Redesigning a minibinder for an RIIa domain-containing protein, one mutant at a time

The target is an RIIa domain-containing protein from Trypanosomatidae, and the binder is a 64-residue minibinder.

Target sequence: MADHATAALMAEPTLKEAAAAVFNEEECTALKANLRAEQIAQAKYLRAHPEIHKAVQEGLARVLQSQPEDPVTFLTQYFLSEEFLHQRQP

Starting binder sequence: MTVEEIAEKLARSFEKPMSKERKERFEKYKKGEMSKEEYKKEIMKEFKMEILFKFFIAEILKPN

Predicted structure:
Amino acid sequence: MADHATAALMAEPTLKEAAAAVFNEEECTALKANLRAEQIAQAKYLRAHPEIHKAVQEGLARVLQSQPEDPVTFLTQYFLSEEFLHQRQP
Amino acid sequence: MTVEEIAEKLARSFEKPMSKERKERFEKYKKGEMSKEEYKKEIMKEFKMEILFKFFIAEILKPN
């Protein structure tokens, strides 16, 4: 039971497995409630800040236009670029 | 390249380094170098990051 969870952590543990190795049942129940509340809070935040959706969609459009071999690095560099930062003005 | 392929690459780029961090955290806990409360705090922090990342992926997949 606990030994199997510990053995799994030796390979490539998931976040749920890492929690299960230490948290008891009551703690896991509290965790689930906290995470549900966090999802609601983040959704509310995103609704209050539509510029985030716009920024994500603009970044995606740039990736689709450029077709980079490494889209993760491309998006990272785009969000740090002066071009993106100047778009923050309405 | 499709939006789904971009999302998958982002997800893999996020997950791989987190797995190593999880092993290191659990090893510290076992050695007594990290308390149970510290371990729970770090786990909660990572869950919050995962929720945020999933929101980011959902925004990428959202139709315009």

Every structure here is a computed model, and whether a substitution strengthens, weakens or preserves binding is likewise a calculation, not a laboratory measurement.

Problem: Three positions on the binder's second helix change at once in the mutant Y39N/F47H/L52I. How does the combination compare with the starting design?

Solution: Y39N/F47H/L52I is predicted to impair binding, so the starting design remains the running best. There, the side chain of binder Y39 hydrogen-bonds to the backbone of the target's A18 and rests on A18 and V22. Binder F47 sits among the target's L15, A19, L31 and L35, while L52 touches Q42 and hydrogen-bonds to it through its own backbone. The mutant's model is too uncertain to show what replaces these contacts. Histidine is more polar than phenylalanine, which probably suits that greasy pocket less well, but the three substitutions cannot be separated.

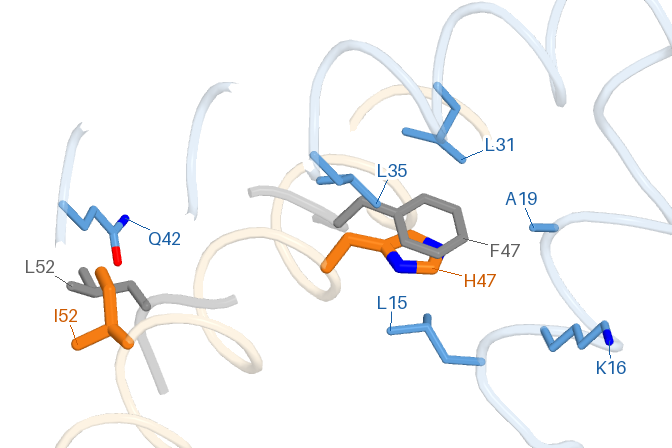
Close-up of F47H and L52I, with the old side chains in gray, the new ones in orange and target residues, including L15, A19, L31, L35 and Q42, in blue. Dashes in these pictures mark polar contacts in a single prediction; the text goes by what most predictions agree on, which may be fewer bonds.

Problem: Binder E46 is also on the second helix. What happens when its charge is reversed with E46K?

Solution: E46K is disfavored by the calculation, and the running best is unchanged. In that design, E46 lies against the target's L15. The mutant has no reliable modelled placement, so no new contact can be read for K46. One contact with a leucine does not explain why lysine should be worse than glutamate; the reversed charge is the obvious difference, but its role stays open.

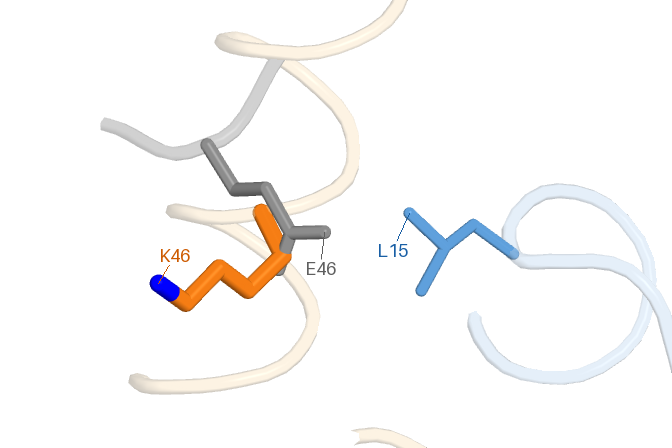
Close-up of E46K beside the target's L15.

Problem: Binder F47 returns, this time alone. Can a smaller hydrophobic residue, F47V, take its place?

Solution: F47V is computed to be strongly unfavorable, so phenylalanine stays. F47 reaches four target residues, L15, A19, L31 and L35, and the valine mutant gives no trustworthy pose in which to look for them. Valine is still hydrophobic, so greasiness alone does not seem to be enough here. The likely reason is size: valine is much smaller than phenylalanine and has no aromatic ring to fill the same space.

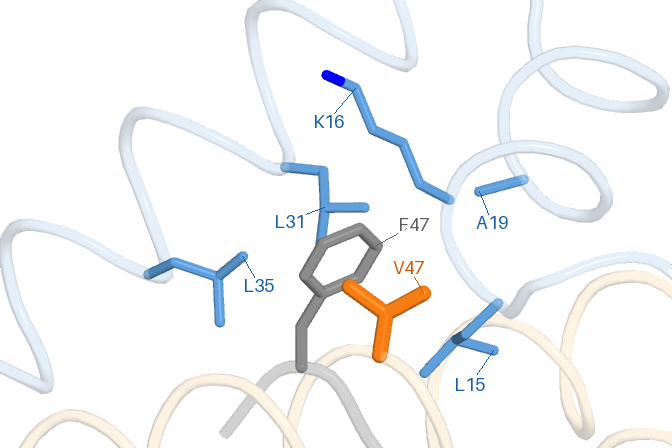
Close-up of F47V, with the target's L15, K16, A19, L31 and L35 drawn.

Problem: The mutant Y29W/M44N/L52Y alters one residue on the binder's first helix and two on its second. What is the combined effect?

Solution: Y29W/M44N/L52Y is predicted to impair binding, and none of its substitutions is carried forward. In the running best, Y29 rests on the target's V22, M44 covers L31 and N34, and L52 contacts Q42 with both its side chain and its backbone. The replacements have no dependable modelled positions. Asparagine is shorter and more polar than methionine, so it may cover L31 less well, but the result belongs to the trio and assigns no blame to any one member.

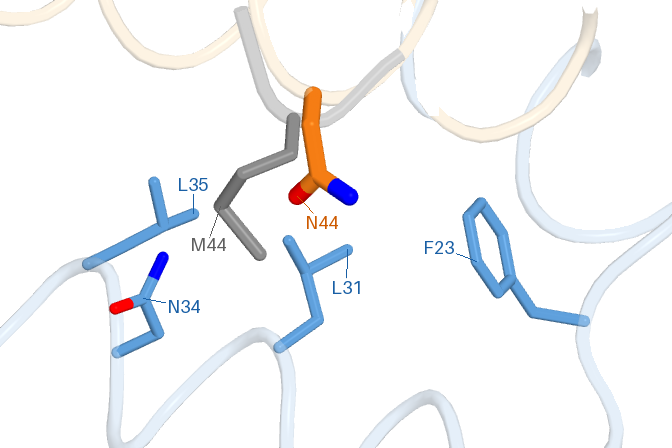
Close-up of M44N, with the target's F23, L31, N34 and L35 drawn.

Problem: Position 52 now changes by itself. What does trimming the leucine to alanine, L52A, do?

Solution: L52A is predicted to improve binding and becomes the running best. The backbone hydrogen bond from position 52 to the target's Q42 survives, while the side-chain packing on Q42 disappears. Elsewhere, binder K40 gains a contact with V22, but F26 loses A21 and V22, and K36 loses its salt bridge with E27. On balance the contacts do not account for the gain. The most they suggest is that leucine's extra bulk is not needed beside polar Q42.

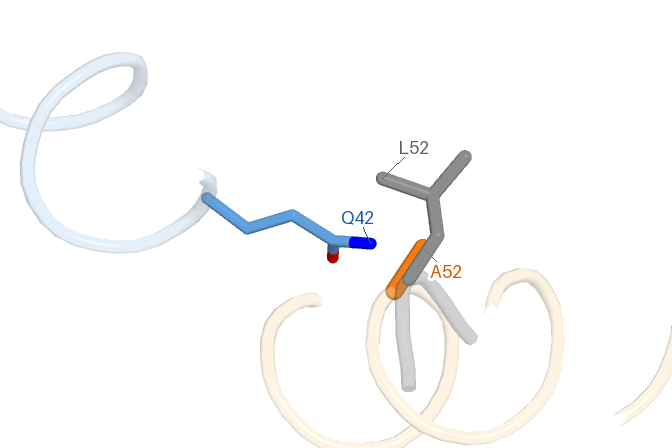
Close-up of L52A next to the target's Q42.

Problem: With A52 in place, is there room at position 47 for the hydroxyl group that F47Y adds?

Solution: F47Y is computed to be neutral, so the running best keeps F47. The tyrosine still packs on the target's L15, L31 and L35, though its contact with A19 is no longer seen. Binder F26 regains contacts, touching T6, A21 and V22, while K40 loses V22. Tyrosine keeps the aromatic ring and is close to phenylalanine in size, which probably explains why so little changes.

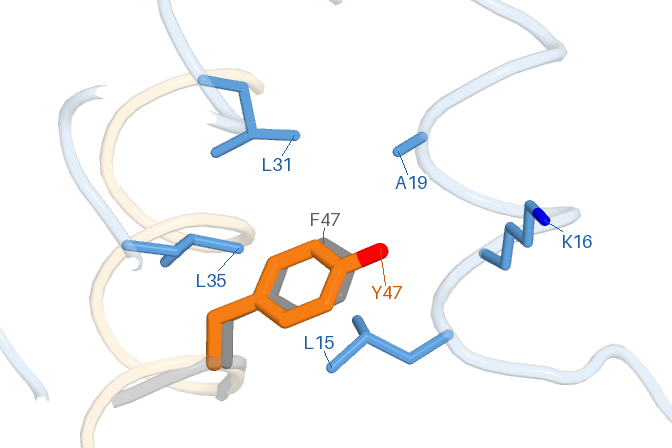
Close-up of F47Y, with the target's L15, K16, A19, L31 and L35 drawn.

Problem: The same F47Y now appears with two partners in F26W/Y39A/F47Y. Position 26 is on the first helix, and positions 39 and 47 are on the second. What does the trio do?

Solution: F26W/Y39A/F47Y is favored by the calculation, and all three substitutions enter the running best. F26 had no steady target contact in the previous model; W26 packs on the target's P13 and A21, and its side chain hydrogen-bonds to the backbone of M10. A39 keeps the contact with V22 that Y39 had, and Y47 holds all four of F47's neighbors. Binder K23 gains a salt bridge with E12, and K36 regains its own with E27, while R22 loses P13 and K40 loses V22. Since F47Y alone was neutral, the gain probably depends on F26W, Y39A or the combination, and the larger aromatic surface of tryptophan is a plausible contributor.

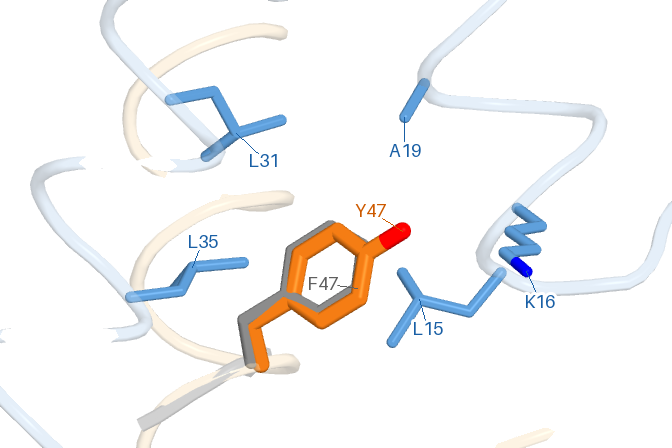
Close-up of F47Y within the triple mutant, with the target's L15, K16, A19, L31 and L35 drawn.

Problem: Binder E4 lies near the start of the first helix. Does its charge matter, as tested by E4K?

Solution: E4K makes no real difference in the prediction, and E4 is retained. Neither the glutamate nor the lysine has a steady contact with the target. The only change noted is elsewhere, where binder I60 gains a contact with V56. A side chain that does not touch the target would be expected to have little direct influence, even when its charge flips.

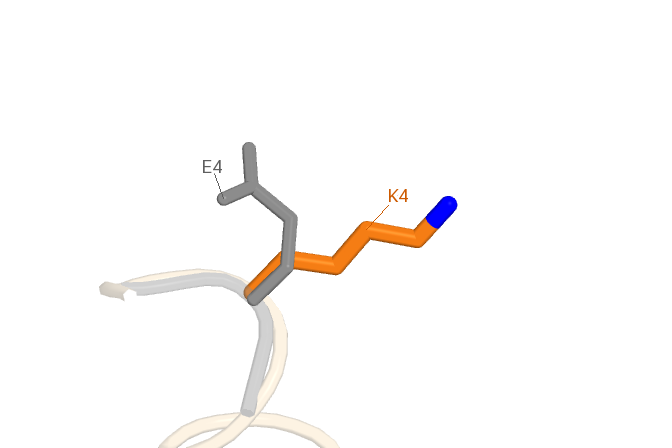
Close-up of E4K, where no target residue is close enough to be drawn.

Problem: Binder M44 on the second helix has been altered before, but only in company. What does M44R do alone?

Solution: M44R is predicted to leave binding about where it was, so methionine stays in the running best. M44 packs on the target's L31, N34 and L35. R44 gives up all three and packs on F23 instead. Meanwhile, K40 gains V22 and binder N64 gains a hydrogen bond to Q57. Arginine's long side chain may compensate by finding a different neighbor, so this position appears to tolerate more than one kind of contact.

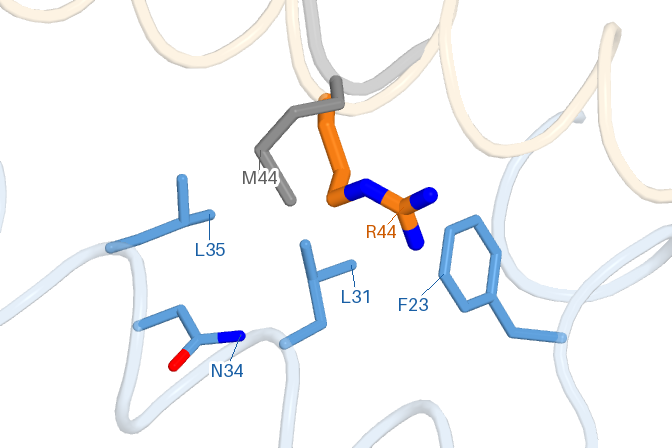
Close-up of M44R, with the target's F23, L31, N34 and L35 drawn.

Problem: V3T/R22G/I51L makes two changes on the first helix and one on the second. How does this mutant fare?

Solution: V3T/R22G/I51L is computed to be strongly unfavorable, and the running best stands. There, V3 packs on the target's L60 and L64, and I51 on E38, Q39 and Q42. R22 packs on T14 and L15, and its side chain hydrogen-bonds to the backbone of P13. The mutant's pose is too uncertain to show new contacts. Glycine has no side chain with which to replace arginine's contacts, a likely part of the problem, but the effects of the three substitutions remain tangled.

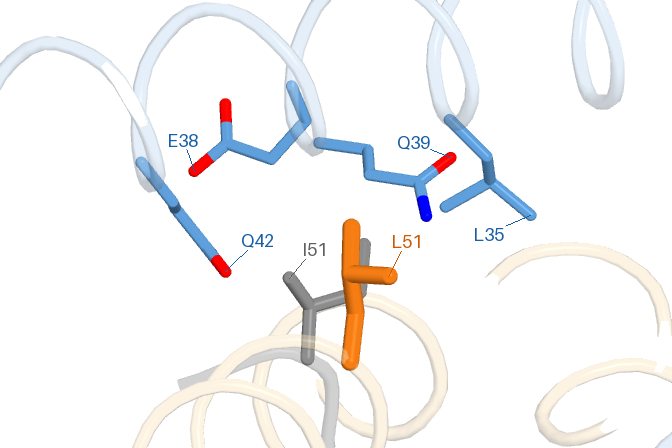
Close-up of I51L, with the target's L35, E38, Q39 and Q42 drawn.

Problem: Binder K9 is on the first helix. What follows from exchanging its positive charge for a negative one with K9E?

Solution: K9E is predicted to impair binding, so K9 remains. The lysine packs on the target's P71, whereas E9 has no steady contact. Nearby binder residues lose ground too: V3 no longer touches L60, and L10 no longer touches V72 or L75. Glutamate is shorter than lysine, which may be why the contact with P71 goes, though the reversed charge could also matter.

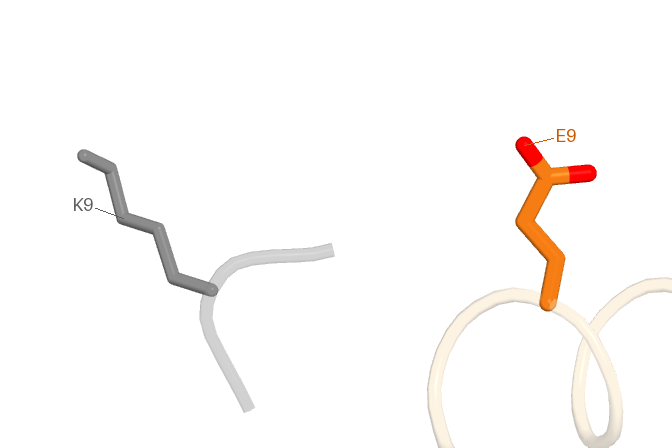
Close-up of K9E, with the old binder laid onto the new pose and no target residue close enough to be drawn.

Problem: Near the end of the second helix, binder E59 is replaced by an uncharged, flexible side chain. What is the effect of E59M?

Solution: E59M is predicted to improve binding and joins the running best. The glutamate's side chain hydrogen-bonds to the target's H53, and the residue also packs on H53 and V56. M59 gives up that side-chain hydrogen bond but packs on L46, I52, H53 and V56. Its backbone hydrogen-bonds to both H53 and Q57, where E59's reached only Q57. Binder I60 and K62 gain contacts as well. Methionine's hydrophobic side chain is probably a better match than a charged one for L46, I52 and V56.

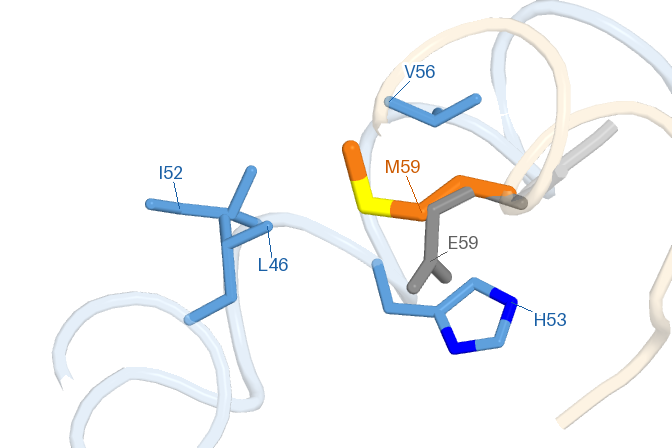
Close-up of E59M, with the target's L46, I52, H53 and V56 drawn.

Problem: Binder I6 is on the first helix. Can this position take the larger, aromatic side chain of I6F?

Solution: I6F comes out level with the running best in the calculation, and isoleucine is kept. I6 packs on the target's L60, V63 and L64. F6 holds L60 and V63, loses L64, and adds P71, V72 and L75, while binder L10 loses its contact with L75. Both residues are hydrophobic and so are most of their neighbors, so one set of greasy contacts probably substitutes for another.

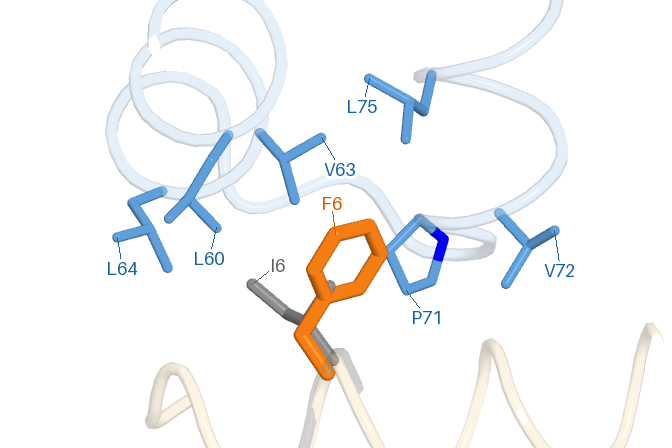
Close-up of I6F, with the target's L60, V63, L64, P71, V72 and L75 drawn.

Problem: Binder R22 on the first helix now changes alone. What does the charge reversal R22E do?

Solution: R22E is strongly disfavored by the calculation, so arginine stays. R22 packs on the target's P13, T14 and L15, and its side chain hydrogen-bonds to P13's backbone. With glutamate, the model offers no dependable pose. Because this is a single substitution, the predicted loss can be assigned to position 22. Glutamate is shorter and oppositely charged, and so is probably a poor stand-in for arginine.

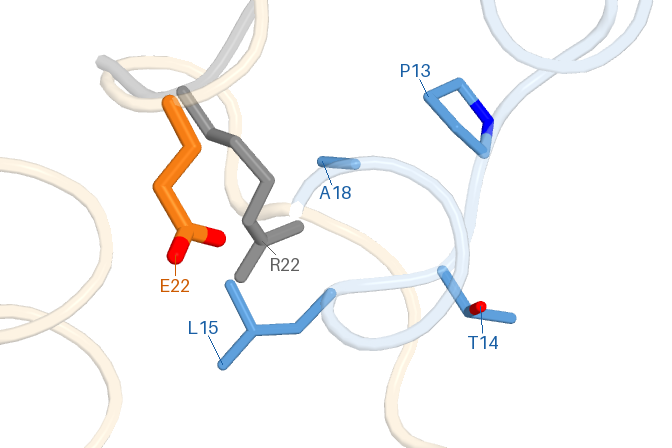
Close-up of R22E, with the target's P13, T14, L15 and A18 drawn.

Problem: K36E/A52I/F56T changes three residues on the second helix, including the alanine introduced earlier at position 52. What is the net effect?

Solution: K36E/A52I/F56T is predicted to impair binding severely, and the running best keeps K36, A52 and F56. K36 packs on the target's V22 and forms a salt bridge with E27; E36 loses the salt bridge and only grazes V22. I52 loses the backbone hydrogen bond to Q42, and T56 no longer touches V56. An acidic residue cannot form K36's salt bridge with acidic E27, which likely contributes, but the trio does not show how much each substitution costs.

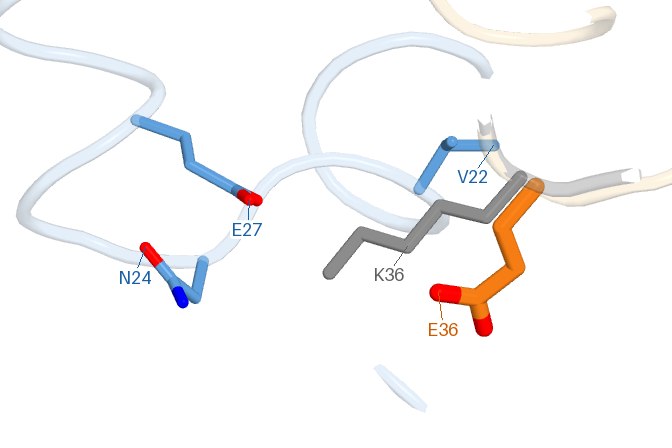
Close-up of K36E, with the target's V22, N24 and E27 drawn.

Problem: R22A/E46Y/I60L revisits two positions and adds a third near the end of the second helix. How does it compare?

Solution: R22A/E46Y/I60L is computed to be strongly unfavorable, and none of it is adopted. A22 has no steady target contact, so arginine's hydrogen bond to P13's backbone and its packing on P13, T14 and L15 are gone. Y46 still packs on L15, as E46 did, and L60 keeps I60's packing on V56 and L60 and its backbone hydrogen bond to Q57. The lost arginine contacts are the likeliest cause, since alanine is too small to replace them, but the mutant does not prove it alone.

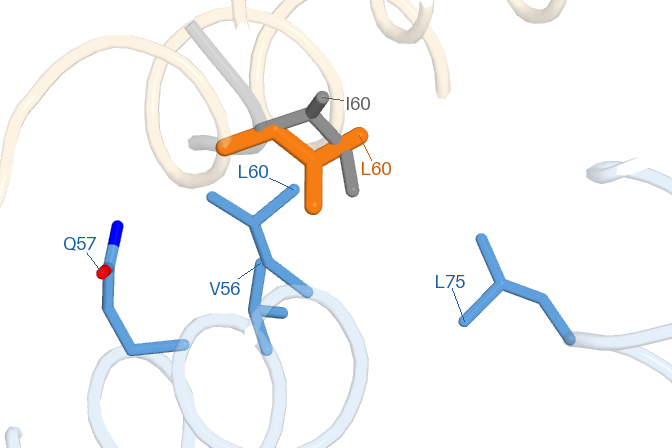
Close-up of I60L, with the target's V56, Q57, L60 and L75 drawn.

The overall best is therefore the design that emerged from E59M. It carries F26W, Y39A, F47Y, L52A and E59M, and is predicted to bind far better than the starting design.

Final binder sequence: MTVEEIAEKLARSFEKPMSKERKERWEKYKKGEMSKEEAKKEIMKEYKMEIAFKFFIAMILKPN

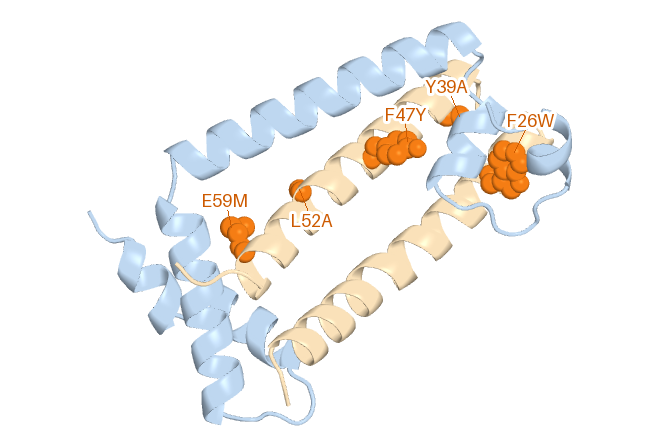
The whole final complex, with the target in pale blue, the binder in pale orange and the side chains that differ from the start as orange spheres.

What does this target want from a binder? Above all, the predictions favor arginine at position 22, beside the target's P13, T14 and L15. Glutamate there is strongly unfavorable by itself, and the mutants containing glycine or alanine also do badly, though in company. Position 47 calls for a large aromatic side chain among L15, A19, L31 and L35: phenylalanine and tyrosine are predicted to be equivalent, and valine is much worse.

Along the first helix, positions 3, 6 and 10 offer hydrophobic side chains to the greasy stretch from L60 to L75. Position 6 accepts isoleucine or phenylalanine, while position 9 favors lysine over glutamate. At the far end of the second helix, position 59 favors methionine beside L46, I52 and V56. Position 52 favors alanine over leucine beside Q42, even though the contacts do not fully say why.

Other lessons are less certain. Tryptophan at 26 and alanine at 39 arrived together, so their separate worth is unknown. Lysine at 36 suits acidic E27, but its salt bridge comes and goes between models, and its replacement was tested only in a group. Lysine at 46 is best avoided, while positions 4 and 44 tolerate at least the single changes tried. For a next design, the predictions favor keeping R22 and the aromatic residue at 47, matching greasy patches with hydrophobic side chains, and avoiding acidic replacements at 9, 22 and, more tentatively, 36.